# Substitutions in a minibinder against a pentapeptide repeat protein

The target was a pentapeptide repeat-containing protein from Streptomyces.

Target sequence: MTTRPSARNRLAALPRSAALTAEDFAGQDLISVLLAPLRFTRCSFAGADLRHADLSRCSLKFCDLSHADLRGASLRGARLAGCDLSHADLRDADLTGAVLGSVNTGVPPHGLTDLTAARFERAVLRDVRLEGVTGEPRGFPEQRIRPGSPSTRA

Starting binder sequence: MSEEEKRAIIEMLRAMPNYRPLFDELGDERVFRAMKAAEDEDDDDEIIRALFLEAAERKRRRQ

Backbone model:
């Protein structure tokens, strides 16, 4: 009797230099999975359970992380470009040195990383760079979202 | 790749807000072929950017 390899097992078995394109991990149980430093393009992690996952130094381009549970995950030094983080839960995640940016599509807002309703309470945001984001997250200092923005209260 | 795999990829990508407009404006085959070509290029951003610009231009002409 054999069972289908879980998404966790498939990802854990990859060479660390692997690049994945157009893979569907939506809704998968990826708790504590080692993803560092894999590269993902046009992959879906929508609604996946990524609690305590290691996404350190990963490159994610045009990936769907909407509604993903990233509580306690490491995103240290990760680069997210044009990703959908809407409604993602990043509470207690470590984003030290992460870059949240865009892919230049020439037609904004397409290509911006979407932070709508994403939760960042207690996340470590040291040295995070925002290089092309949209949406209104929770628990993320507004000044860091729009450096130099006049949106700070008088 | 099989036709079943191709349709699954298209279905997943159409569900993504960033890509849905490309498929709506340019059709499944055009977008899928370009994205497969982008997988083989070091500068895939230029191919993807061209798709978005083409779709935006087509939408402007329709309006």
């Amino acid at each position: 009797m054999t069972t289908r390899p879980s998404a966790r097992n498939r990802l854990a078995a990859l060479p660390r230099s692997a690049a994945l394109t157009a893979e569907d991990f939506a809704g998968q149980d990826l708790i504590s999975v080692l993803l560092a430093p894999l590269r993902f393009t046009r992959c879906s992690f929508a609604g996946a359970d990524l609690r305590h996952a290691d996404l350190s130094r990963c490159s994610l381009k045009f990936c769907d992380l909407s509604h993903a549970d990233l509580r306690g995950a490491s995103l240290r030094g990760a680069r997210l470009a044009g990703c959908d983080l809407s409604h993602a839960d990043l509470r207690d995640a470590d984003l030290t040195g992460a870059v949240l940016g865009s892919v230049n599509t020439g037609v904004p807002p397409h290509g911006l990383t979407d932070l709508t309703a994403a939760r960042f309470e207690r996340a470590v945001l040291r040295d995070v760079r925002l290089e092309g984001v949209t949406g209104e997250p929770r628990g993320f200092p507004e000044q860091r979202i729009r450096p130099g923005s006049p949106s700070t209260r008088a | 790749m099989s036709e079943e795999e191709k349709r699954a990829i298209i279905e997943m990508l159409r569900a993504m807000p960033n890509y849905r407009p490309l498929f709506d404006e340019l059709g499944d085959e055009r977008v899928f072929r370009a994205m497969k070509a982008a997988e083989d290029e070091d500068d895939d951003d230029e191919i993807i950017r061209a798709l978005f610009l083409e779709a935006a231009e087509r939408k402007r002409r329709r309006q």

All structures and binding changes described here were predicted computationally, not observed in experiments.

## D to H at position 45

In the starting design, the first baseline, binder D45 formed a salt bridge with target K61 and lay against V103. Predicted binding after substitution with histidine was greatly reduced. The mutant could not be placed reliably on the target, possibly because K61 had lost a negatively charged partner.

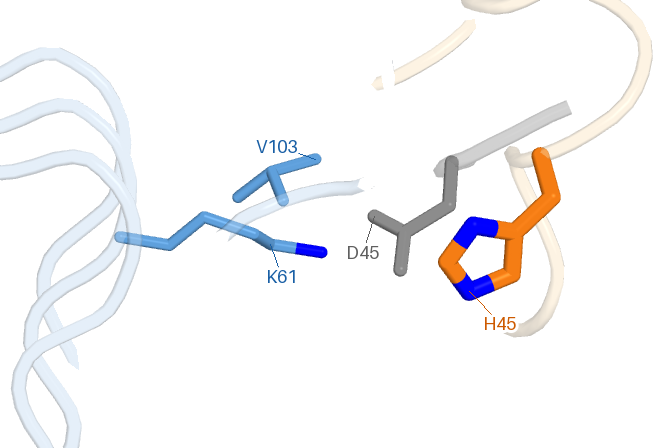
D to H at position 45, overlaid on the baseline pose, with the old side chain gray, the new one orange, and target K61 and V103 blue. In every panel, a dashed line is a polar contact in that particular model; the text goes by what most predictions agree on, which may be fewer bonds.

## M to K at position 16

Lysine replaced binder M16, a loop residue resting on target S44 and D64. This substitution was expected to weaken the complex severely. No dependable binding mode emerged, suggesting that the site suited an uncharged side chain despite the nearby acid.

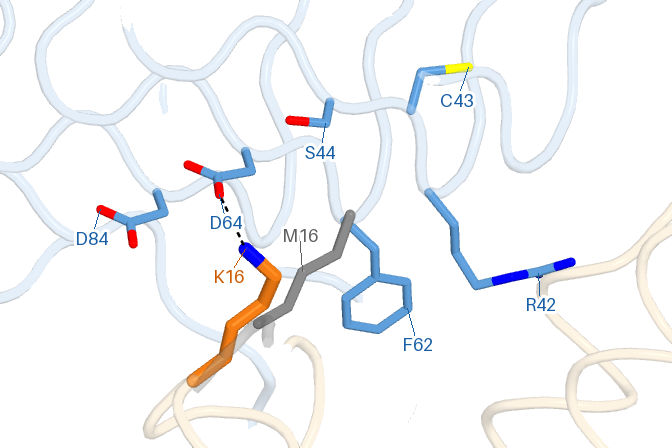
M to K at position 16, near target R42, S44, F62 and D64.

## D to N at position 45

Binder D45, the partner of target K61, was changed to its amide counterpart. With asparagine adopted, the target was predicted to be held far more weakly. The binder's placement was uncertain. Because asparagine is close to aspartate in size but neutral, the result pointed to charge as the important property.

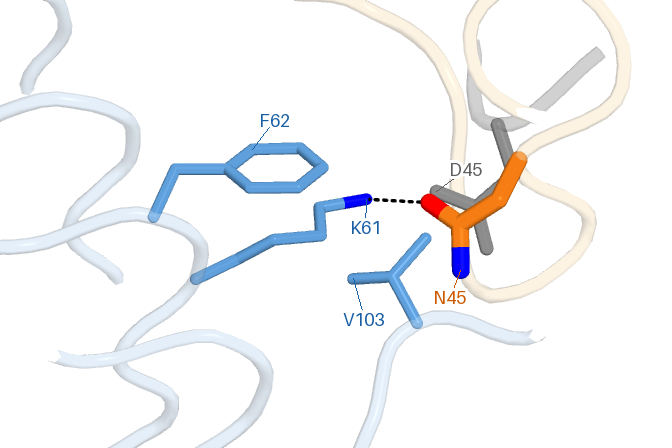
D to N at position 45, beside target K61, F62 and V103.

## P to K at position 17

Binder P17, in helix 2, only grazed target D84 and H110. In the lysine mutant, modelled recognition of the target was greatly improved. K17 formed salt bridges with target D84 and D114, while binder I9 lost contact with target A22. Pairing with this acidic patch probably explained the gain, and the mutant became the baseline.

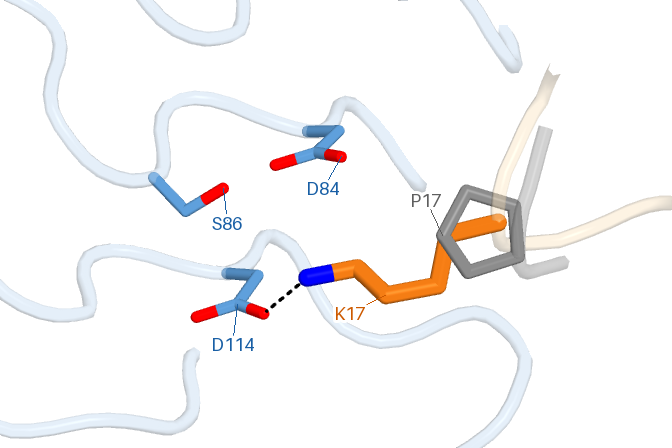
P to K at position 17, with target D84, S86 and D114.

## E to S at position 41

Binder E41 sat in a loop and made no persistent contact with the target. Computed binding after its replacement by serine fell sharply. The model gave no reliable complex, and the contacts did not explain the loss.

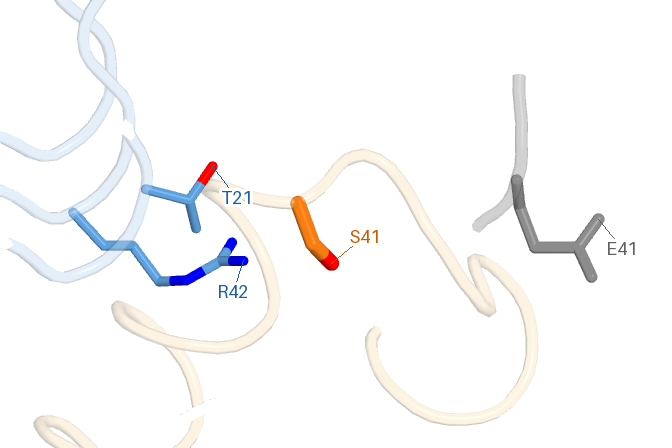
E to S at position 41, overlaid on the baseline pose near target T21 and R42.

## N to R at position 18

Binder N18, in helix 2, touched target F62 and hydrogen-bonded to the backbone of G82. Arginine here was expected to weaken the complex. R18 nevertheless kept those contacts and added hydrogen bonds to the target backbone at C83, H110 and L112. The cost of confining a long, charged side chain may have outweighed them.

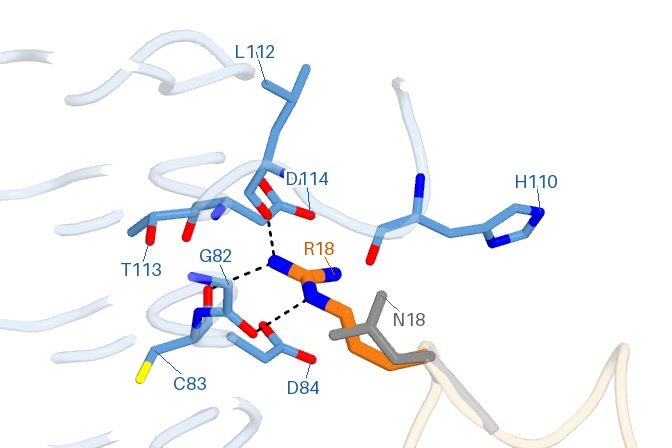
N to R at position 18, with target G82, C83, H110 and L112.

## D to N at position 45 and R to E at position 49

Both substitutions lay in binder helix 4, where D45 paired with target K61 and R49 leaned on target T105. With both adopted, the predicted hold on the target was much weaker. No trustworthy arrangement was found. Asparagine at 45 had done the same alone, so the effect of E49 remained unknown.

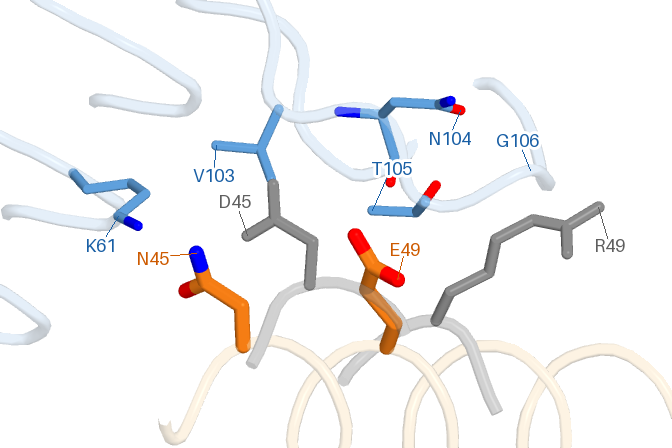
D to N at position 45 and R to E at position 49, with target K61 and V103 through G106.

## N to Q at position 18

Glutamine lengthened binder N18, the neighbour of target F62 and G82, by a methylene group. In this mutant, predicted recognition improved over the baseline. Q18 retained both contacts and also hydrogen-bonded to the backbone of target C63, plausibly through its longer reach. Elsewhere, binder P21 met target H110, and binder F52 left target V107. The substitution was carried forward with K17.

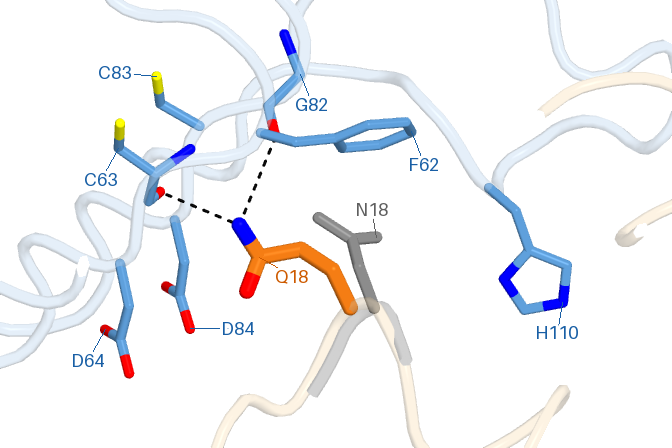
N to Q at position 18, with target F62, C63 and G82.

## Y to F at position 19 and D to E at position 24

In binder helix 2, Y19 lay against target R42 and F62, whereas D24 had no lasting target contact. Modelled binding after the double substitution was improved. F19 kept the same partners, E24 remained free of the target, and binder M35 regained a backbone hydrogen bond to target R42. The tyrosine hydroxyl thus seemed dispensable, although neither substitution could be credited separately. Both entered the baseline.

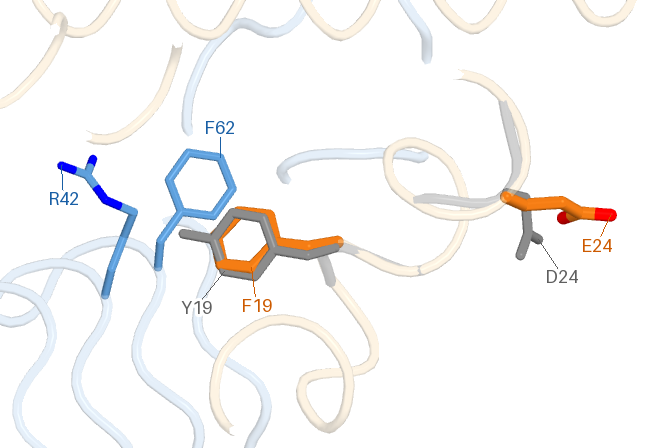
Y to F at position 19 and D to E at position 24, with target R42 and F62.

## A to R at position 15 and R to D at position 49

Binder A15, in helix 1, brushed target D64, and binder R49 rested on target T105 and G106. Together, the substitutions were expected to weaken the complex, and neither was kept. R15 formed a salt bridge with target D24, while D49 stayed on T105 and hydrogen-bonded to the G106 backbone. Binder Q18 exchanged its packing against target F62 for a backbone hydrogen bond. The new polar contacts may not have repaid the cost of shedding water.

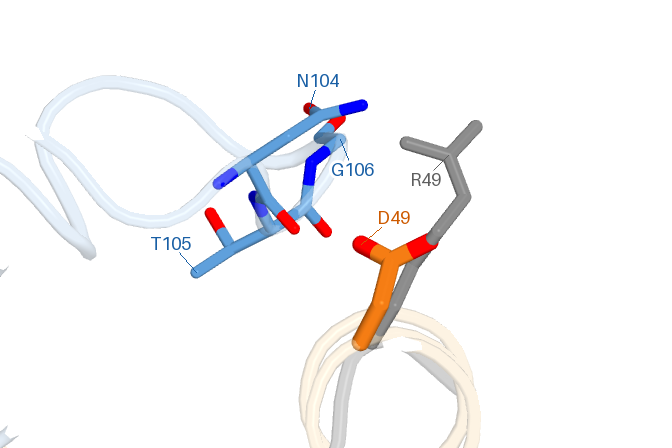
R to D at position 49, beside target N104, T105 and G106.

## L to Q at position 13 and F to N at position 52

Binder L13, in helix 1, made marginal contact with target R42, and binder F52, in helix 4, covered target T105 and H110. With both amides in place, the target was predicted to be held much more weakly. The model settled on no clear binding mode. Loss of hydrophobic bulk at either position was a plausible cause.

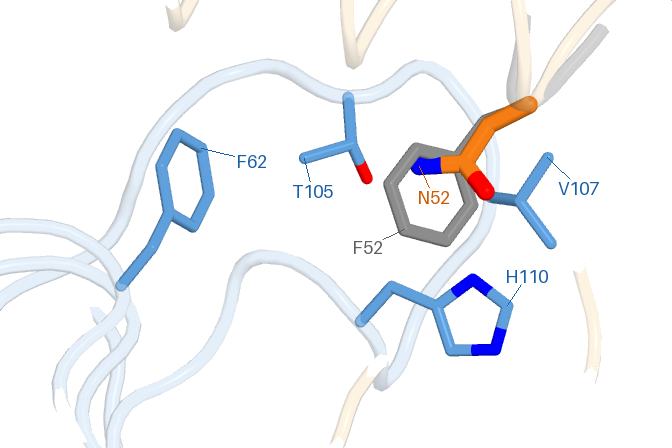
F to N at position 52, with target F62, T105, V107 and H110.

## R to K at position 58

Binder R58, late in helix 4, had no consistent partner on the target. In the lysine mutant, computed recognition was about equal to that of the baseline. K58 also stayed clear of the target, as suited a conservative change outside the interface, and R58 was retained.

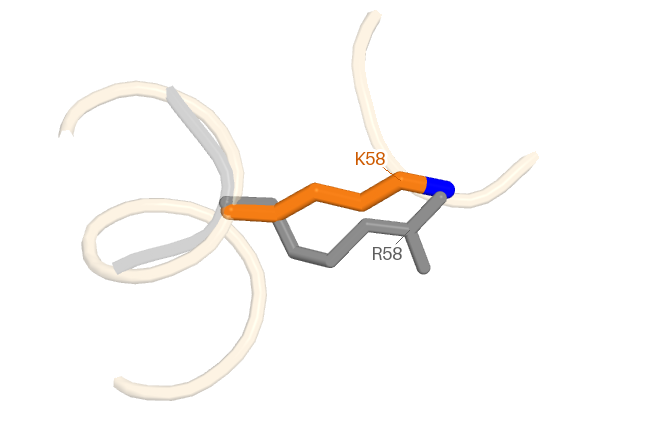
R to K at position 58, with no target residue near enough to show.

## A to R at position 15 and F to I at position 52

This mutant altered binder A15, at the edge of target D64, and binder F52, against target T105 and H110. Predicted binding after these substitutions was greatly reduced. R15 found no stable partner, while I52 touched target T105, V107 and H110. Binder K17 lost a hydrogen bond to target S86, and binder P21 parted from H110. A branched side chain may have seated the binder less well than a flat ring, but its effect was not separable from that of R15.

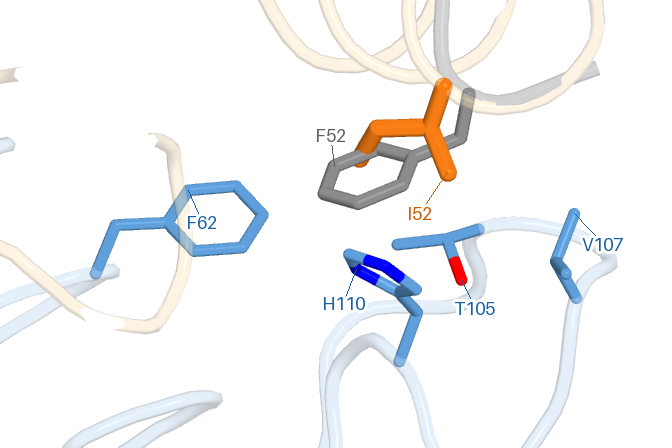
F to I at position 52, among target F62, T105, V107 and H110.

## Q to Y at position 18

Tyrosine replaced binder Q18, which touched target F62 and bonded to the backbones of C63 and G82. The substitution was expected to weaken the complex. Y18 kept F62 but gave up those bonds, reaching target H110, G111 and L112 and bonding to the L112 backbone. Binder K17 also lost its salt bridge to target D84 and its bond to S86, so the bulky ring probably disturbed its neighbour.

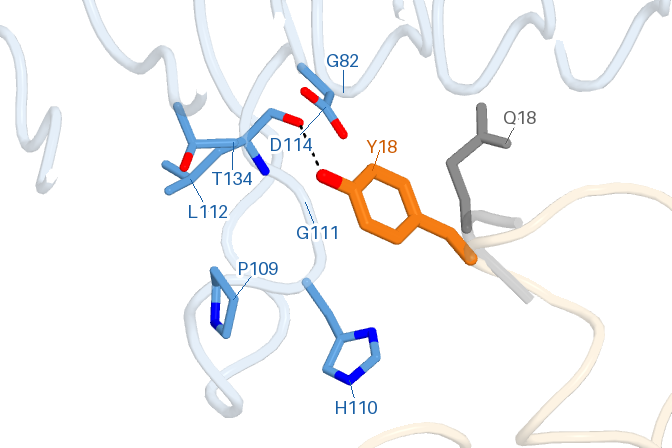
Q to Y at position 18, with target G82, H110, G111 and L112.

## K to R at position 17

Binder K17 bridged target D84 and D114 and hydrogen-bonded to S86. With arginine adopted, the modelled hold on the target was far weaker. The mutant had no well-defined placement despite keeping the charge, suggesting that the site fitted lysine's compact ammonium group better than a broad guanidinium group.

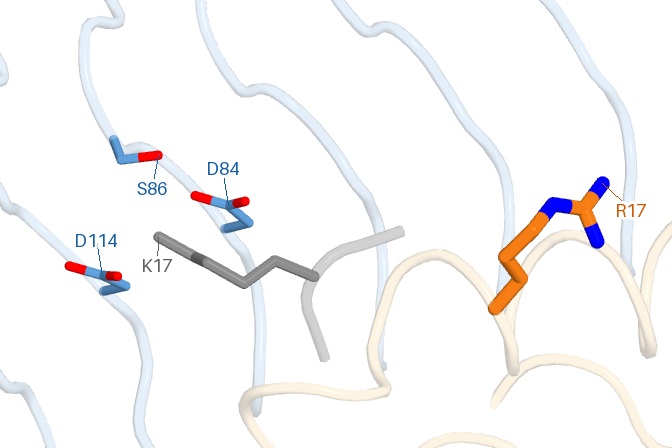
K to R at position 17, overlaid on the baseline pose with target D84, S86 and D114.

## K to P at position 17 and M to F at position 35

Binder K17 engaged target D84, S86 and D114, while binder M35, in helix 3, met target R42 through packing and a backbone hydrogen bond. In the double mutant, predicted recognition was far poorer than in the baseline. P17 only skimmed target D64 and D84, whereas F35 preserved the R42 contacts. Given the earlier gain from lysine alone, the lost salt bridges were the likelier cause.

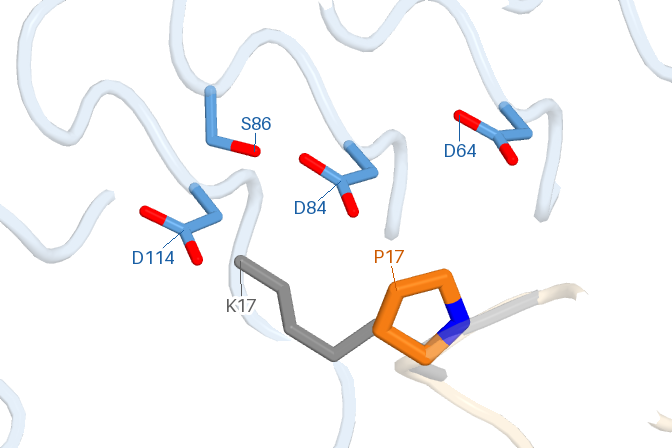
K to P at position 17, with target D64, D84, S86 and D114.

## The final design and the target's preferences

The best design overall carried P to K at position 17, N to Q at position 18, Y to F at position 19 and D to E at position 24. It was predicted to bind far better than the starting design, and its interface was modelled with confidence.

Final binder sequence: MSEEEKRAIIEMLRAMKQFRPLFEELGDERVFRAMKAAEDEDDDDEIIRALFLEAAERKRRRQ

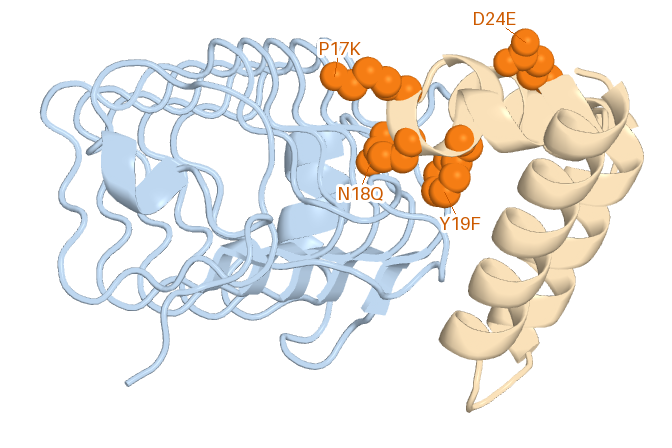
The final complex, with the target pale blue, the binder pale orange and the substituted side chains as orange spheres.

The predictions favored complementary charges in separate parts of the binder: lysine at 17 for target D84 and D114, and aspartates at 44 and 45 for target K61. At binder position 18 they preferred glutamine, a neutral amide long enough to reach the target backbone at C63 and G82.

Largely hydrophobic side chains carried the rest of the modelled interface. Binder M16, F19, M35 and I48 gathered around target R42 and F62, and binder F52, L53 and A56 lined the target loop from T105 to H110. Binder M12 covered target A22 through D24, although it was never varied. Support for an aromatic ring at 52 came only from double mutants.

The predictions argued against neutralizing binder D45, placing lysine at 16, exchanging K17 even for arginine, or enlarging position 18 to arginine or tyrosine. They also disfavored serine at 41, which showed that a residue without target contacts was not necessarily free to change. Overall, they rewarded side chains whose charge and size matched the site more than those that simply touched more of the target.